# Fitting an antibody to the helices of a putative regulatory protein

The target is a putative regulatory protein, represented here by a short chain that may be a single domain. The binding site spans helices and neighboring loops, where exposed aromatic rings sit among charged side chains.

Target sequence: MAINDNINKILRDRDLKAWKLAKEIGVDSGNLYAILRGENKNPTIDTLIKIADYLDITLDELVGR

The binder is an antibody Fv with a heavy chain (HC) and a light chain (LC).

Starting design: VH: QVQLQESGPGLVKPSQTLSLTCSFSGFSDPTGGMDVGWIRQPSGKGLEWLAHIYGNGDTNYNPSLKSRLTISKDTSKNQVSLKITSVTAADTAVYFCAHLDSETLTFAYWGQGTLVTVSS VL: DIQMTQSTSSLSASVGDRVTITCRASQSINNMLNWYQQKPGKAVKLLIYYASSLQSGVPSRFSGSGSGTDYTLTISSLQQEDFATYFCQQGYSGTFTFGQGTKLEIK

The predicted pose of the binder on its target:
Amino acid sequence: MAINDNINKILRDRDLKAWKLAKEIGVDSGNLYAILRGENKNPTIDTLIKIADYLDITLDELVGR
Amino acid sequence: QVQLQESGPGLVKPSQTLSLTCSFSGFSDPTGGMDVGWIRQPSGKGLEWLAHIYGNGDTNYNPSLKSRLTISKDTSKNQVSLKITSVTAADTAVYFCAHLDSETLTFAYWGQGTLVTVSS
Amino acid sequence: DIQMTQSTSSLSASVGDRVTITCRASQSINNMLNWYQQKPGKAVKLLIYYASSLQSGVPSRFSGSGSGTDYTLTISSLQQEDFATYFCQQGYSGTFTFGQGTKLEIK
């Protein structure tokens, strides 16, 4: 499953807004939104770590393996 | 249908605090209300974003103005307020409130605007 | 912060003309670019979001294009009601900025 599909599912399941995620992990909204729309299929490892840490999940869960 | 309406004092003296209110309707608000931003336009000039507040109460401010701005909401009245302290003639403008669509980061629906003049 | 530049402040055209308005960002904004129409005495209207998506209720003669730093609003056949000022706005950063506007005057 693609990274954007996994993150979007987690956001929906938790009723967590994309703008909130961007703000709390300290990335520009445009960077996060590009990931969520599937336009950026290879986010930096630093961005993935920030997302996973905030969501309290493993990187394996984040990338869908 | 989303509707927004600005209310303001019309005339404010320099050094005073400008208070604006946005009343809105056409939303469901289970927890925190609508995402609302404030944008202003001095006569004959462009649009300047001032601040916005999300339904959950989180705020963002234009960094160049942040020390003078306070945005707040009253969920029970479906209202969002903006205060601008220490006004000068440079704060004379039409003030708009608008619905921020946080999925697209657009100002999707705007009020008609209210003119505020800062004059001694 | 991200500066938005509309190099043309005023533009004259006739009904039926194809009109192009440009907007340039000081850095890449990943298509997080919106277009607005402002007419005197009326609420500002969102036309285009995400560079090229047409807002509901907006006539199909309006279209948007571009990527990176360079974006364009096109009106394919200008109508009398299109006399207005047009603004671009970036939604990429957490702090929004607008272009200074392009006033479209109809001869």

Numbering runs sequentially along each chain, and residues without an HC or LC label belong to the target. All structures and binding effects here are computed predictions, not laboratory measurements. Each mutant is compared with the reference, the best design up to that point.

## CDR-H2 and CDR-L3

The first mutant changes N to Q at HC position 60, where the asparagine only grazes target K23. It is expected to bind about as well as the reference and is not kept. The glutamine makes no lasting contact, suggesting that little depends on this side chain.

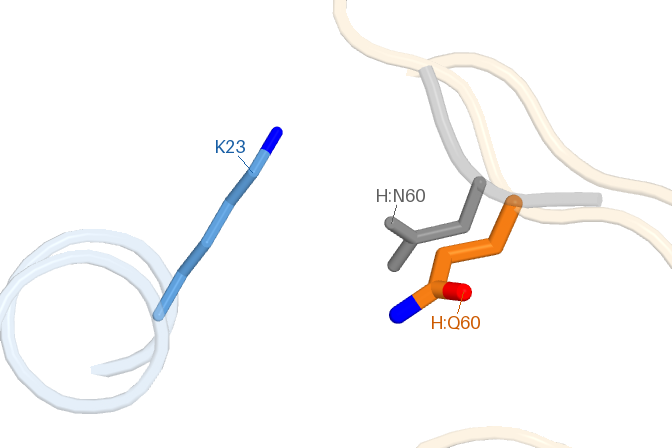
N to Q at HC position 60 beside target K23, with the old side chain gray, the new one orange and target residues blue. Here and below, any dashes link polar atoms that lie close in one sampled model; a bond that most other predictions lack is treated as absent in the text.

Next comes D to N at HC position 58. The aspartate rests against W19 and forms a salt bridge with K20, though it also lies near the negative E24. The mutant is expected to be a weaker binder, and it cannot be placed reliably on the target. A likely cause is the loss of this design's only salt bridge to K20.

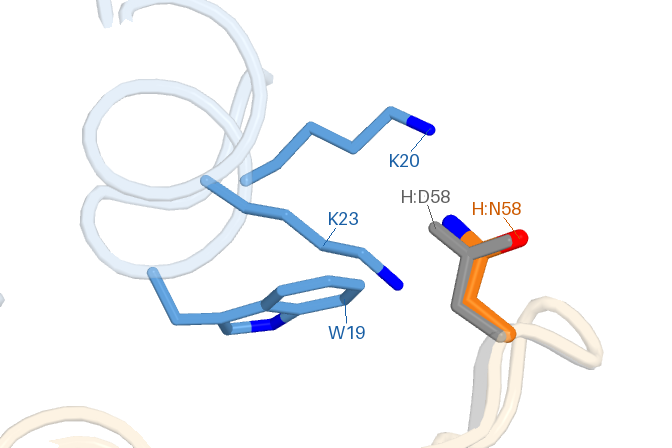
D to N at HC position 58, overlaid on the reference pose, with target W19, K20 and K23.

At LC position 92, Y to E replaces a tyrosine that lies against D28, G30 and N31, hydrogen bonds to N31, and pairs its backbone with those of S29 and G30. Predicted binding is about the same, so the reference stays. The glutamate keeps hydrogen bonds to S29 and G30, while LC N30 and LC M32 gain contact with G30. These gains may offset repulsion from D28.

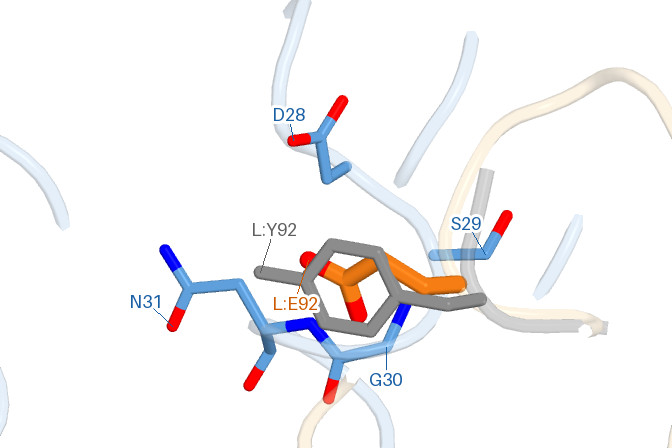
Y to E at LC position 92, with target D28, S29, G30 and N31.

A double mutant combines Y to F at HC position 54 with D to N at HC position 58. Both original residues touch W19, and the aspartate also pairs with K20. The expected result is a weaker binder, with no dependable pose. The asparagine is already unfavorable alone, so the effect of removing the tyrosine hydroxyl remains unknown.

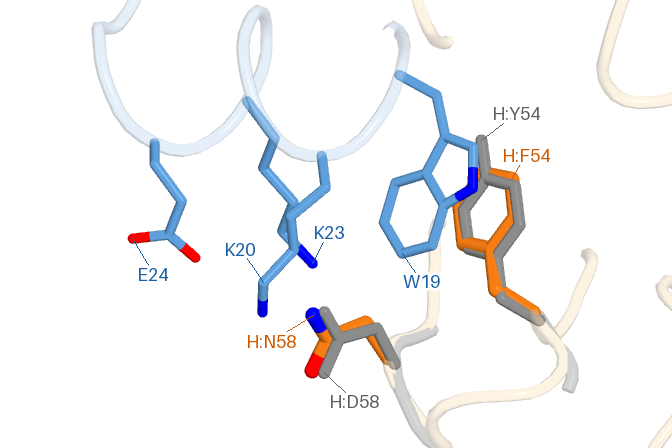
Y to F at HC position 54 and D to N at HC position 58, overlaid on the reference pose, with target W19, K20, K23 and E24.

Back at LC position 92, Y to S removes the ring that lies along D28, G30 and N31. This mutant is expected to be a stronger binder and becomes the reference. Serine retains the backbone hydrogen bonds to S29 and G30, and LC N30 now meets G30. A small, neutral side chain probably lets the backbones fit together without placing a charge beside D28.

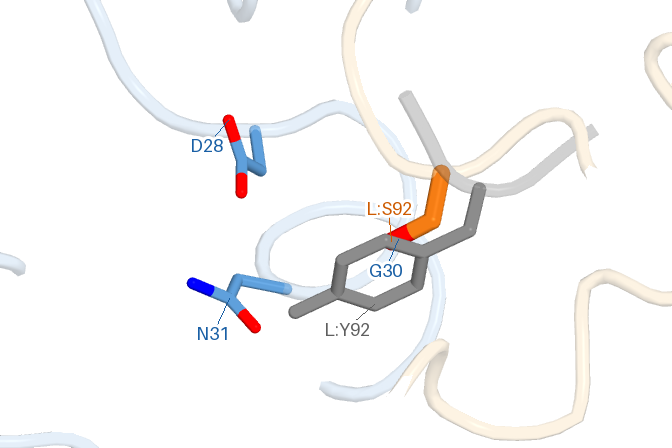
Y to S at LC position 92, with target D28, G30 and N31.

Next door, G to D at LC position 91 adds a side chain where glycine just brushes S29. A much weaker binder is expected, and no reliable pose emerges. There may be too little room or water here to accommodate a carboxylate.

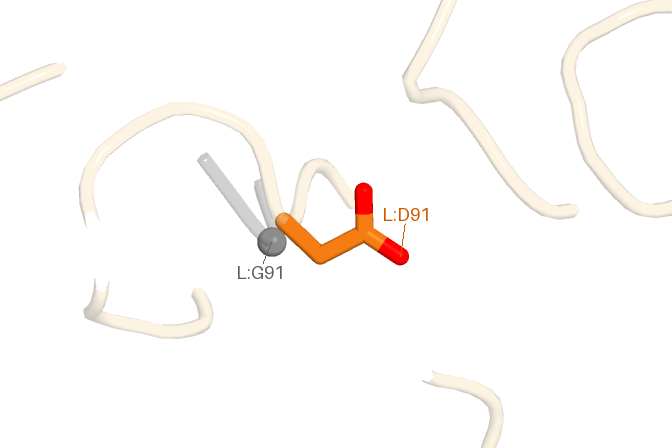
G to D at LC position 91, with no target residue close enough to draw.

S to R at LC position 92 alters the residue whose backbone bonds to S29 and G30. The mutant is expected to be a far weaker binder, so serine stays. Its placement is uncertain, but the long, charged arginine may disturb the backbone pairing more than any attraction to D28 can repay.

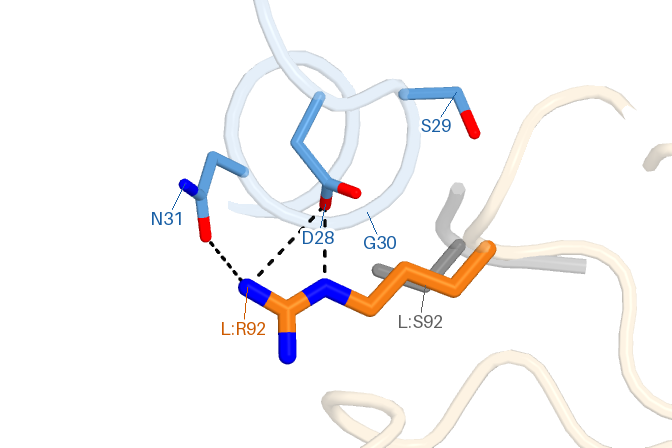
S to R at LC position 92, with target D28, S29, G30 and N31.

## Around target W19 and Y33

At HC position 56, N to D puts a charge on a residue that only skims W19. The result is expected to be a stronger binder and is carried forward. The aspartate settles against W19 and forms a salt bridge with K20, while HC D58 gains one with K23. Since the two side chains are nearly the same shape, attraction to the lysines is the likely explanation.

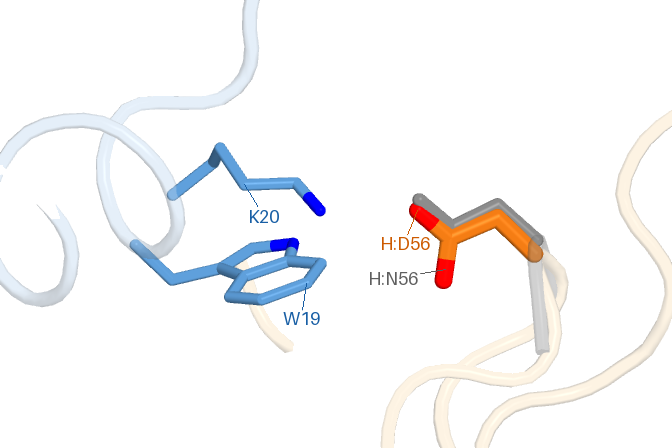
N to D at HC position 56, with target W19 and K20.

D to S at HC position 58 removes an aspartate that now touches W19 and pairs with both K20 and K23. Expected binding is essentially unchanged, and the reference keeps its aspartate. Serine still contacts W19, and LC N30 picks up A34. HC D56 may now make this charge dispensable, although serine could also simply fit better than the asparagine tried earlier.

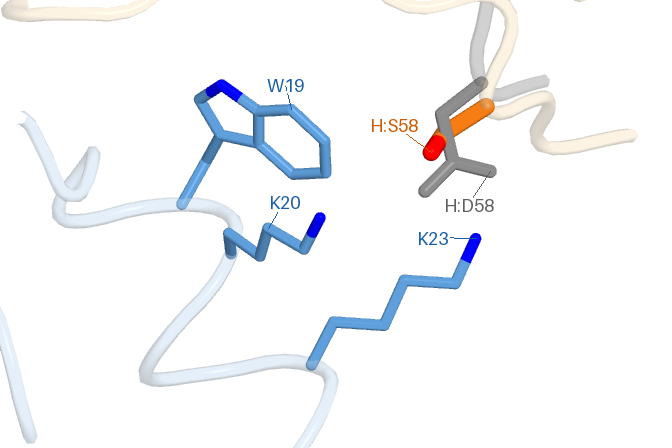
D to S at HC position 58, with target W19, K20 and K23.

In CDR-L1, M to E at LC position 32 replaces a methionine nestled against G30 and Y33. This is expected to be a much weaker binder. No trustworthy pose is available, but pressing a charge against an aromatic ring and a glycine would probably strip away water with little in return.

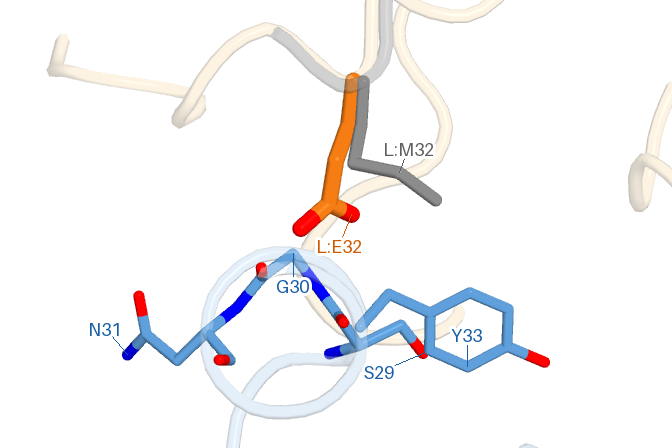
M to E at LC position 32, overlaid on the reference pose, with target S29, G30, N31 and Y33.

Another mutant pairs Y to W at HC position 54 with G to S at LC position 91. The tyrosine leans on W19, while the glycine scarcely reaches S29. Together the substitutions are expected to give a stronger binder, and both enter the reference. The tryptophan stays against W19, and the serine lightly touches S29 and G30. A broader aromatic surface plausibly helps, but neither substitution is tested alone.

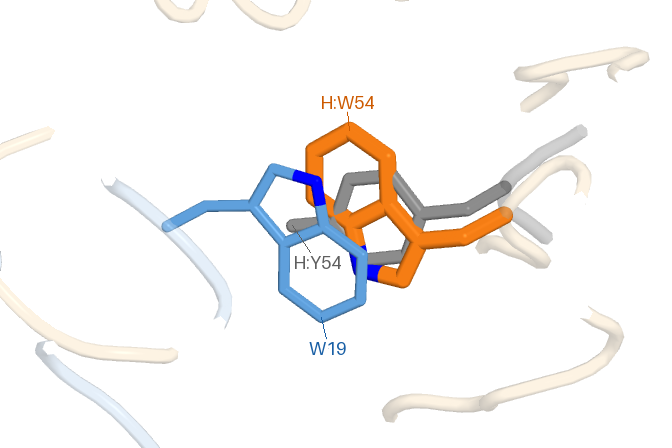
Y to W at HC position 54, with target W19.

With M to W at LC position 32, a large ring replaces the methionine beside Y33. The prediction is a far weaker binder with no settled pose, so methionine remains. Taken with the glutamate result, this suggests a space suited to a flexible, nonpolar side chain of moderate size.

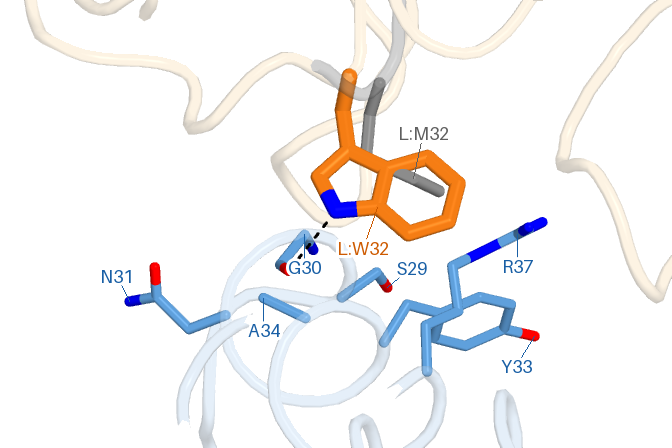
M to W at LC position 32, with target S29, G30, N31, Y33, A34 and R37.

L to Y at HC position 105 comes together with S to N at LC position 92. The leucine sits against Y33, and the serine's backbone bonds to S29 and G30. This mutant is expected to be a much weaker binder. The tyrosine contacts W19 and S29 instead of Y33. The asparagine keeps the backbone bonds and adds a hydrogen bond to D28, while LC N30 loses one to target N31. Losing the leucine's contact with Y33 may be costly, though either substitution could be responsible.

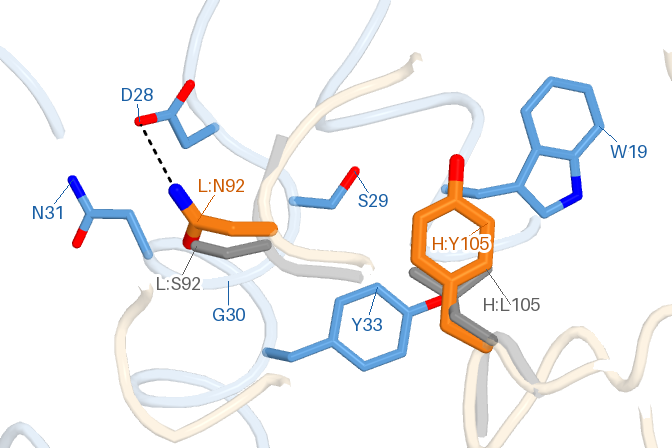
L to Y at HC position 105 and S to N at LC position 92, with target W19, D28, S29, G30, N31 and Y33.

The next pair is W to L at HC position 54, which contacts W19, and S to V at HC position 102, whose backbone hydrogen bonds to Y33. A far weaker binder is expected, and neither is kept. Both contacts persist, while HC N60 loses a hydrogen bond to K23 and HC D58 is no longer near E24. These shifts do not readily explain so large a drop, though leucine may cover W19 less well.

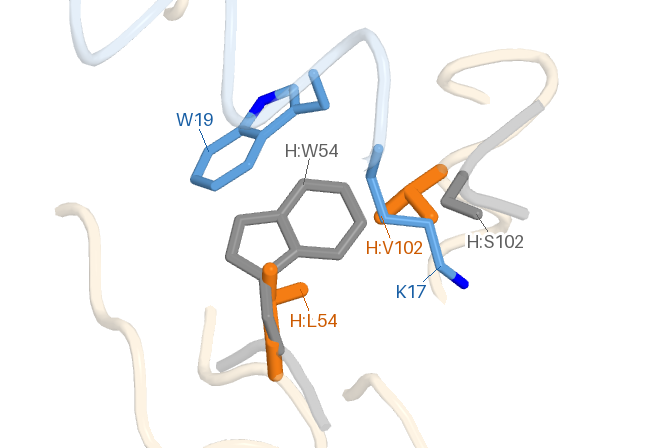
W to L at HC position 54 and S to V at HC position 102, with target K17 and W19.

## CDR-L2 and CDR-H1

Y to W at LC position 50 enlarges a ring that lies against R37. The mutant is expected to be a stronger binder and takes over as the reference. Tryptophan keeps the R37 contact, LC N31 gains a hydrogen bond to E39, and LC N30 loses its bond to target N31. The larger ring may offer arginine a better surface for a cation–π interaction.

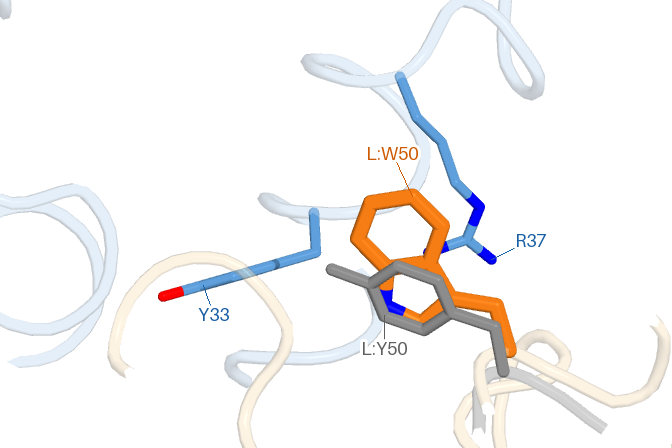
Y to W at LC position 50, with target Y33 and R37.

G to S at HC position 32 changes a residue with no persistent target contact. An equally strong binder, roughly, is expected, so glycine stays. HC D58 gains packing against K23, but the serine itself makes no lasting contact, which probably explains the lack of effect.

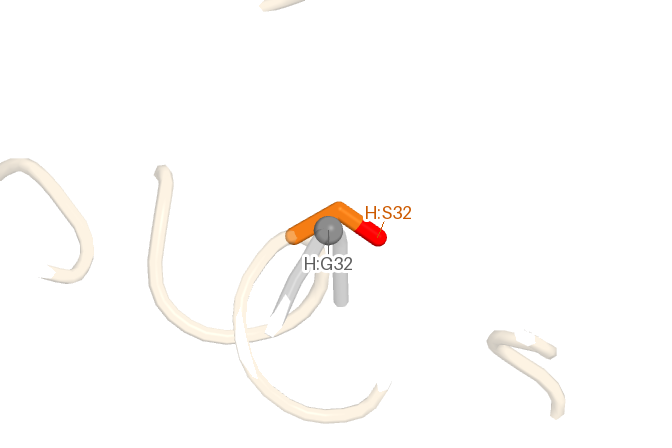
G to S at HC position 32, with no target residue close enough to draw.

## The whole interface

The best design overall carries five substitutions: Y to W at HC position 54, N to D at HC position 56, Y to W at LC position 50, G to S at LC position 91 and Y to S at LC position 92. It is expected to be a much stronger binder than the starting design, and its interface is modelled with confidence.

Final design: VH: QVQLQESGPGLVKPSQTLSLTCSFSGFSDPTGGMDVGWIRQPSGKGLEWLAHIWGDGDTNYNPSLKSRLTISKDTSKNQVSLKITSVTAADTAVYFCAHLDSETLTFAYWGQGTLVTVSS VL: DIQMTQSTSSLSASVGDRVTITCRASQSINNMLNWYQQKPGKAVKLLIYWASSLQSGVPSRFSGSGSGTDYTLTISSLQQEDFATYFCQQSSSGTFTFGQGTKLEIK

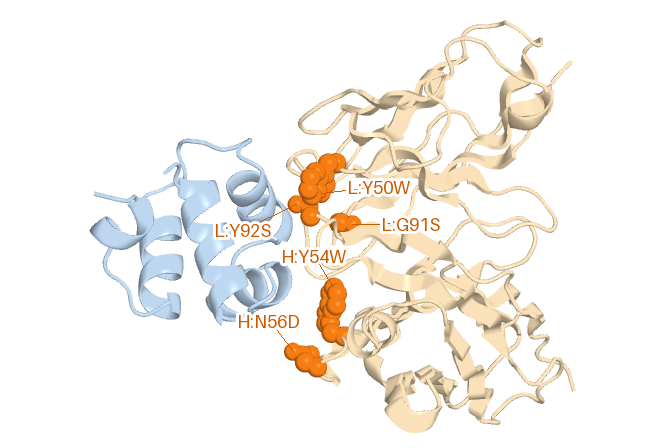
The final complex, with the target pale blue, the binder pale orange and the side chains that differ from the start as orange spheres.

Around target W19, the predictions favor a large aromatic residue at HC 54, with aspartates at HC 56 and HC 58 to meet K20 and K23. With HC D56 present, HC 58 also tolerates serine. Around Y33, they favor keeping the nonpolar LC M32 and HC L105, alongside the backbone hydrogen bond from HC S102. Against R37, they prefer tryptophan to tyrosine at LC 50.

Near S29 and G30, the predictions favor small, neutral residues at LC 91 and LC 92, with the backbone of LC 92 making the hydrogen bonds. They argue against aspartate at LC 91, arginine at LC 92, a negative charge or bulky ring at LC 32, and leaving the target's lysines without an acidic partner.